# A nanobody against a Bacteroidota thiol-disulfide isomerase

The starting design is a nanobody that sets all three CDR loops against a thiol-disulfide isomerase from Bacteroidota. Every structure and binding effect described here comes from computation, with nothing measured.

Target sequence: MKKIIFSTVLLFSLAMAHGQTVFQQAQNEAKQTHKLILLSFSGSDWCVPCIRMHKSFFENPEFKKTADSLLVLVNADFPRNRKNQLDGNIKKQNEALADKYNPQGAFPYTLLLDENGTPLKIWSGMPDEAVEDWIKEIVTVYDKKYRNE

Starting nanobody: QLQLQESGPGLVKPSETLSLTCTVSGGSVSSEDYLWGWIRQPPGKGLEWIGDIFYFGSAYYNPSLENRVTISVDTSKNQFSLKLSSVTAADTAVYYCARLLPSFRGGGKISVRGQGTLVTVSS

Structure prediction before any mutation:
Amino acid sequence: MKKIIFSTVLLFSLAMAHGQTVFQQAQNEAKQTHKLILLSFSGSDWCVPCIRMHKSFFENPEFKKTADSLLVLVNADFPRNRKNQLDGNIKKQNEALADKYNPQGAFPYTLLLDENGTPLKIWSGMPDEAVEDWIKEIVTVYDKKYRNE
Amino acid sequence: QLQLQESGPGLVKPSETLSLTCTVSGGSVSSEDYLWGWIRQPPGKGLEWIGDIFYFGSAYYNPSLENRVTISVDTSKNQFSLKLSSVTAADTAVYYCARLLPSFRGGGKISVRGQGTLVTVSS
């Protein structure tokens, strides 16, 4: 048995166990890959406009392509059904994000952030525009940040 | 002006089902923004949230009661209801129906509350 293989796996496990939050991991990924963070607040099992936005915007194939290239996605979900309850640590992290970024408690609420967590664009509620125009807004913000356009 | 009015028996025998109805007037129970819920206050104690529901379903119940509680909505009558099974003297309380706002930290925040109705569990 090669101890080198165990050491490599252990190092990855230790890095993931350094107590980084989901959002901190997203910040690190955004910095390393020159991406923005799309932070969304939703109630996946109760918020009707959140469910519509998920189906019409987040599941759109062109959005998924844009997200793969330009974004790190962070979904701060607040389910109500007991069978959908999140792990306690994740729930506390989502509550902390809401305290910072969504103090008014809006649902859905979506932010485009830079790698430092600075808001660049905010959508309160479901966007009024078609998904194609919403994607173009995201690309425009990205280009301004990373292409000086 | 939204108003809520509780109705139902004021006396229920032990082991039976407590059944209450709330009639909504001055507004619609069919709201995507509000929860419809039940709260109770036992004698000499604070308010205890029982559970709440959106008009399309998606009920959430107090874990201490969830095995005995059903909340439902009748949109055609603009009403919602509470059923609490297997009652004991400990279920004696003033029962309120309420319109609630969703909260990040569970349960709803009271927006409008009914006048309340005393339900006594006694033989």

Numbering runs sequentially along each chain rather than by an antibody scheme. The nanobody's CDR1 meets the target helix carrying V48 and R52, while CDR2 lies against target W46, V48 and R80. CDR3 reaches from W46 to a patch around target F78 and F107, and framework E66 forms a salt bridge with target R82. All mutations are in the nanobody, each made on the current lead, initially this design.

## CDR2 beside target R80

Problem: Binder Y60 rests against R80 in a target loop. What does Y60R do?

Solution: The predicted effect is negative, and the mutant cannot be placed reliably on the target. A positive charge beside R80 may be a poor substitute for a ring that arginine can lie against.

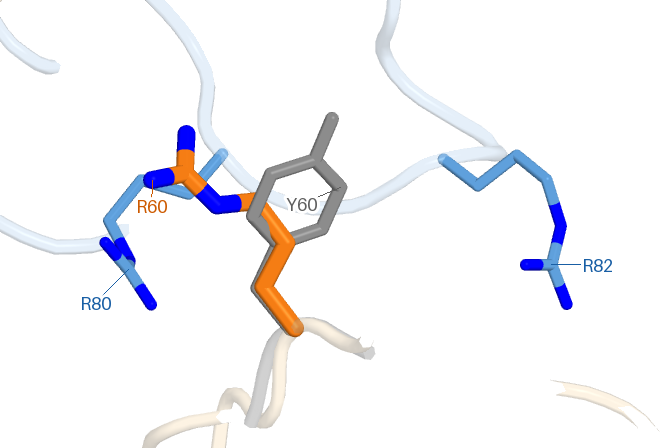
Y60R near target R80 and R82, with the old side chain gray, the new one orange and target residues blue. Throughout, dashed lines are the polar contacts of just the one model drawn; some don't hold up in repeat predictions, and the text doesn't count them.

## CDR3 and the target's aromatic residues

Problem: Binder R105 leans on target E95 and forms a salt bridge with D99. How does R105P fare?

Solution: It underperforms in silico, with no dependable binding geometry. Proline removes a charge suited to these acidic residues and restricts the backbone; either could matter.

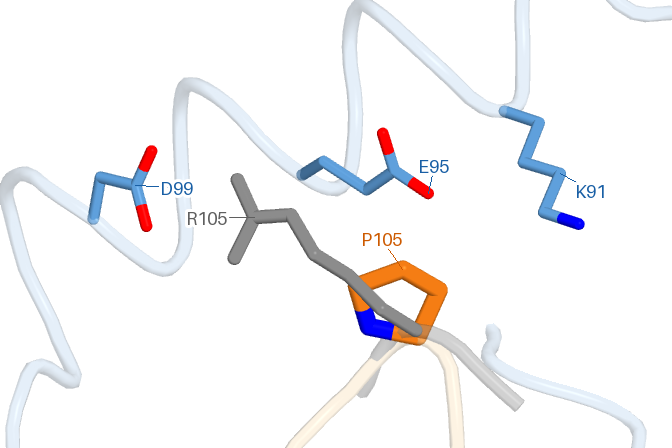
R105P with target K91, E95 and D99.

Problem: Binder F104 nestles among target F78, A98, N102, G105 and F107. What follows from F104P?

Solution: The mutant is predicted to bind worse, and its placement is uncertain. Proline probably cannot reach far into this partly hydrophobic patch and may distort the loop.

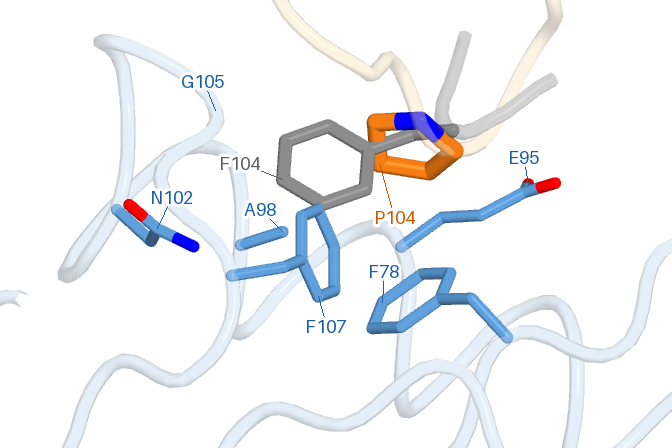
F104P among target F78, A98, N102, G105 and F107.

Problem: What if F104L offers leucine to the same patch around target F78 and F107?

Solution: This mutant underperforms in silico and yields no trustworthy contacts. Leucine is also nonpolar, so hydrophobicity alone seems insufficient here.

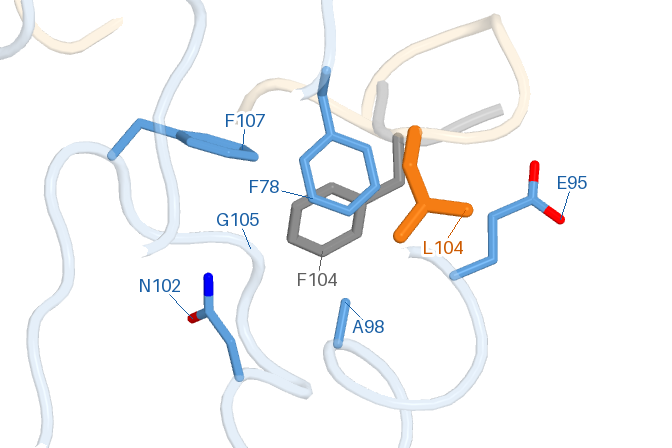
F104L among target F78, A98, N102, G105 and F107.

Problem: Binder P102 sits against target W46. What is the effect of P102R?

Solution: The predicted effect is negative, with no clear docking arrangement. A long, charged side chain may fit poorly where a compact ring meets tryptophan. The starting design remains the current lead.

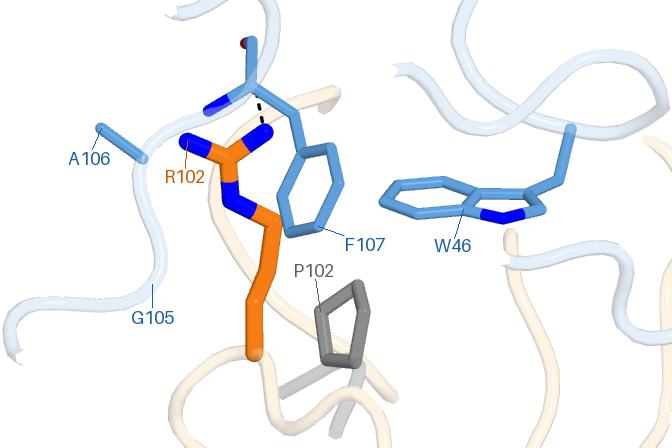
P102R beside target W46, G105, A106 and F107.

## CDR2 between target V48 and R80

Problem: Binder F54 also contacts target W46. What happens when F54Y adds a hydroxyl to its ring?

Solution: The mutant is predicted to bind far better and becomes the current lead. Y54 lies against target V48 and hydrogen-bonds to its backbone. The nanobody shifts: its D33 gains a salt bridge with target R52, and its P102 reaches target C47 and P49. Binder E32 and R105 lose their packing against V48 and E95, respectively. The new hydrogen bond plausibly anchors this arrangement.

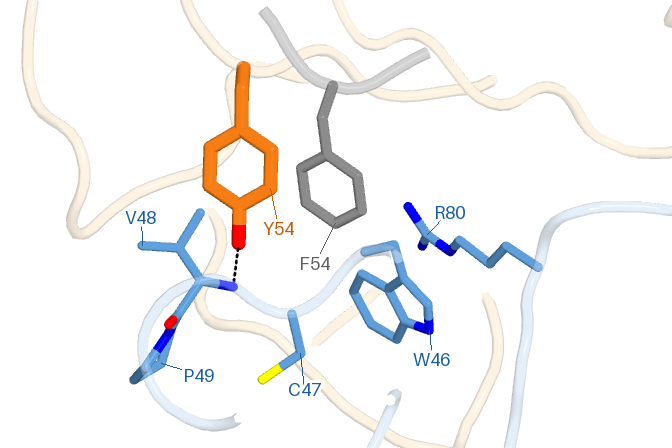
F54Y with target W46, C47, V48, P49 and R80.

Problem: Binder D52 forms a salt bridge with target R80. How does D52W compare with the current lead?

Solution: It underperforms heavily in silico, leaving the complex poorly defined. Tryptophan removes the charge pairing and likely crowds the space beside R80.

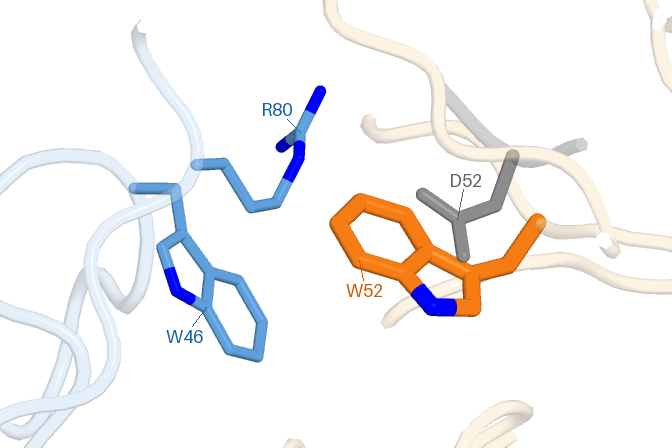
D52W near target W46 and R80.

Problem: Binder Y60 still lies against target R80. What does Y60N change?

Solution: The predicted effect is strongly negative, and no reliable pose emerges. Since neutral asparagine and charged arginine both fall short, the likely common cause is loss of tyrosine's broad ring.

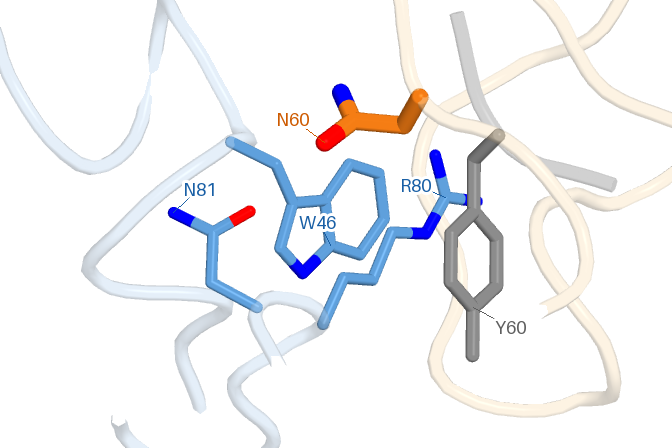
Y60N near target W46, R80 and N81.

## CDR1 at the target helix

Problem: Binder E32 now only grazes target V48 and R52. What comes of shortening it with E32D?

Solution: The predicted effect is neutral, so the current lead keeps E32. D32 settles against V48 without evident benefit, perhaps because the two acids serve similarly near positive R52.

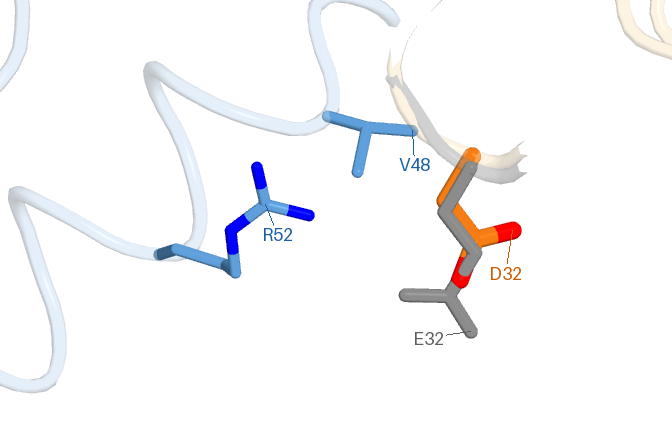
E32D beside target V48 and R52.

## CDR3 around target F107

Problem: Binder F104 now touches target F78, A98, G105 and F107, with a hydrogen bond between its backbone and that of G105. How does F104I fare?

Solution: It outperforms the current lead in silico and is carried forward with F54Y. I104 keeps these interactions except the one with A98, and binder Y54 gains contact with target W46. Isoleucine branches close to the backbone, which may suit the loop's shape. Leucine was tried before F54Y shifted the pose, however, so the two isomers are not directly comparable.

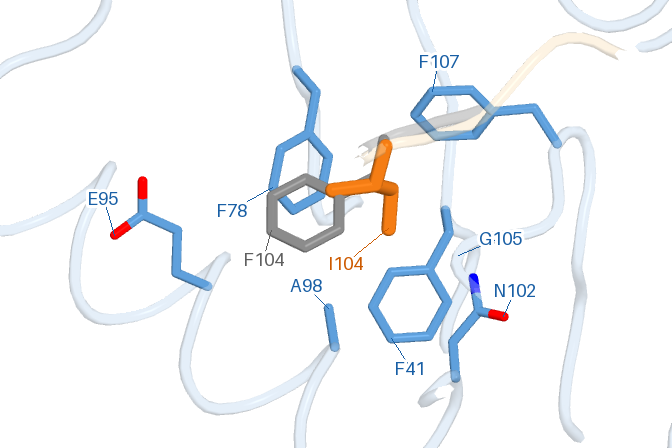
F104I among target F41, F78, A98, G105 and F107.

Problem: Binder P102 now fits against target W46, C47, P49 and F107. What does P102I do?

Solution: The mutant is predicted to bind far worse, with no convincing position on the target. The site may depend on proline's compact shape or its restraint of the backbone.

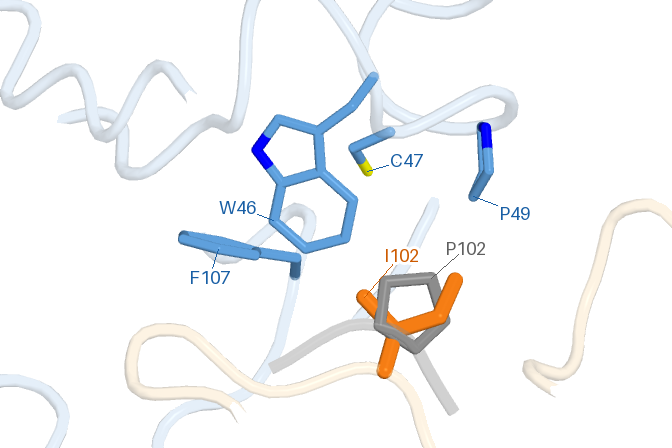
P102I with target W46, C47, P49 and F107.

## The target surface from W46 to R52

Problem: Binder F56 in CDR2 covers target V48. What results from F56M?

Solution: The predicted effect is strongly negative. M56 scarcely reaches V48, and the nanobody moves. Binder E32, Y54 and I104 pick up contacts with target P49, C47 and E95, respectively, but binder D33 loses its salt bridge, Y54 its hydrogen bond and P102 its contact with C47. The rigid ring probably supports the pose better than flexible methionine.

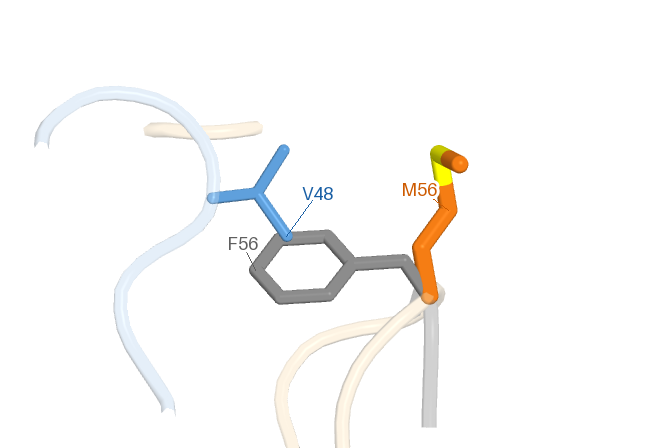
F56M beside target V48, with the old binder laid onto the new pose.

Problem: What if P102L puts leucine where the binder's proline meets target W46, C47, P49 and F107?

Solution: It underperforms by a wide margin in silico. L102 retains only W46 and F107. Binder E32 gains contact with target V48, and binder L35 with W46 and R80, but the D33 salt bridge disappears, as does a hydrogen bond from binder S103 to the backbone of target G105. Together, the arginine, isoleucine and leucine mutants suggest that proline both fits this surface and organizes its loop.

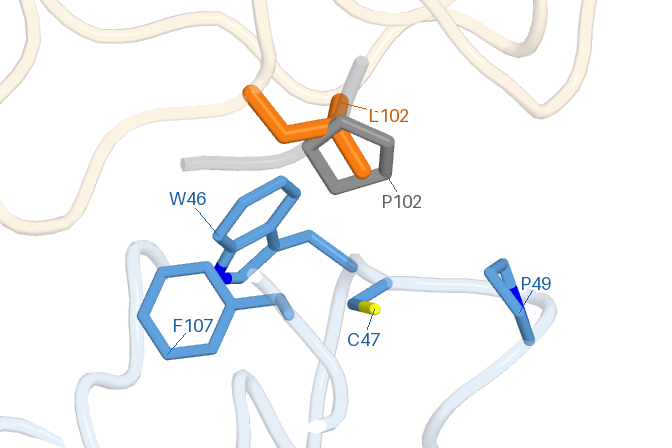
P102L with target W46, C47, P49 and F107.

Problem: In the current lead, binder E32 forms a salt bridge with target R52. How does E32W compare?

Solution: The mutant is predicted to bind worse. W32 makes only glancing contact with target V48 and R52, apparently giving up a useful charge for little packing. That fits the tolerance of aspartate here.

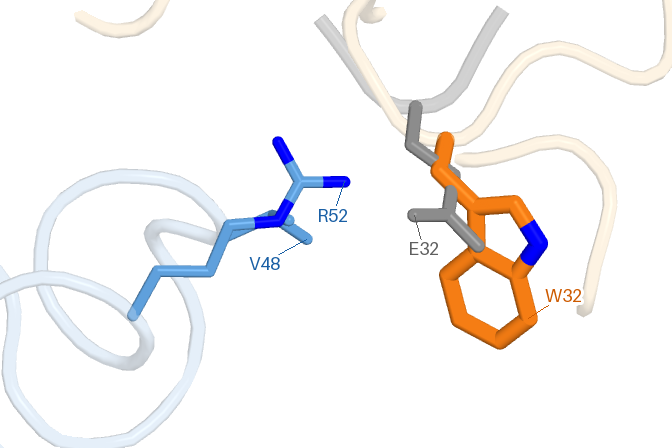
E32W beside target V48 and R52.

## CDR2 at the edge of the interface

Problem: Binder A59 has no consistent contact with the target. What is the effect of A59P?

Solution: The predicted effect is positive, and the mutation is kept. P59 has no stable target partner either, so contacts do not explain the gain. Proline might stiffen the backbone beside binder Y60.

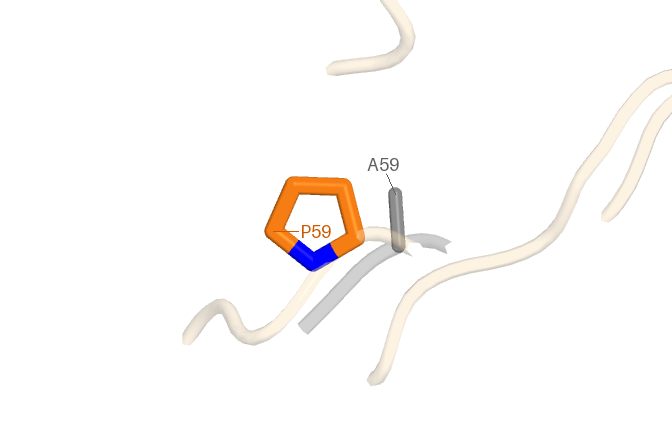
A59P, with no target residue close enough to be drawn.

## The whole interface

The best design overall is F54Y+A59P+F104I. It is predicted to bind far better than the starting nanobody, and its interface is modelled with confidence.

Final nanobody: QLQLQESGPGLVKPSETLSLTCTVSGGSVSSEDYLWGWIRQPPGKGLEWIGDIYYFGSPYYNPSLENRVTISVDTSKNQFSLKLSSVTAADTAVYYCARLLPSIRGGGKISVRGQGTLVTVSS

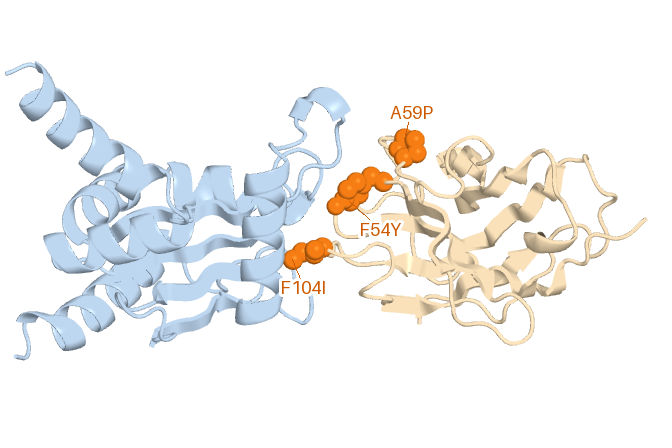
The final complex, with the target pale blue, the binder pale orange and side chains that differ from the start as orange spheres.

Along the target's W46 to P49 stretch, the predictions favor closely fitted rings on the binder: tyrosine at 54 to pack and hydrogen-bond to the V48 backbone, phenylalanine at 56, and proline at 102. At the patch around target F78 and F107, they favor a hydrophobic side chain of suitable shape at binder 104, with isoleucine preferred to phenylalanine when Y54 is present. Binder S103 and I104 hydrogen-bond to the backbone of target G105, and binder R105 to that of target P103.

The target's arginines are best served in the models by acidic and aromatic partners: binder E32 and D33 for R52, and binder D52 and Y60 for R80. Proline is also favored at binder 59, without steady contact.

The predictions argue against trading the acids at 32 or 52 for tryptophan, removing the rings at 56, 60 or 102, and, at least in the starting design, placing leucine at 104 or proline at 104 or 105. Extra packing elsewhere does not appear to compensate when a mutation disrupts both the close fit and the polar bonds around it.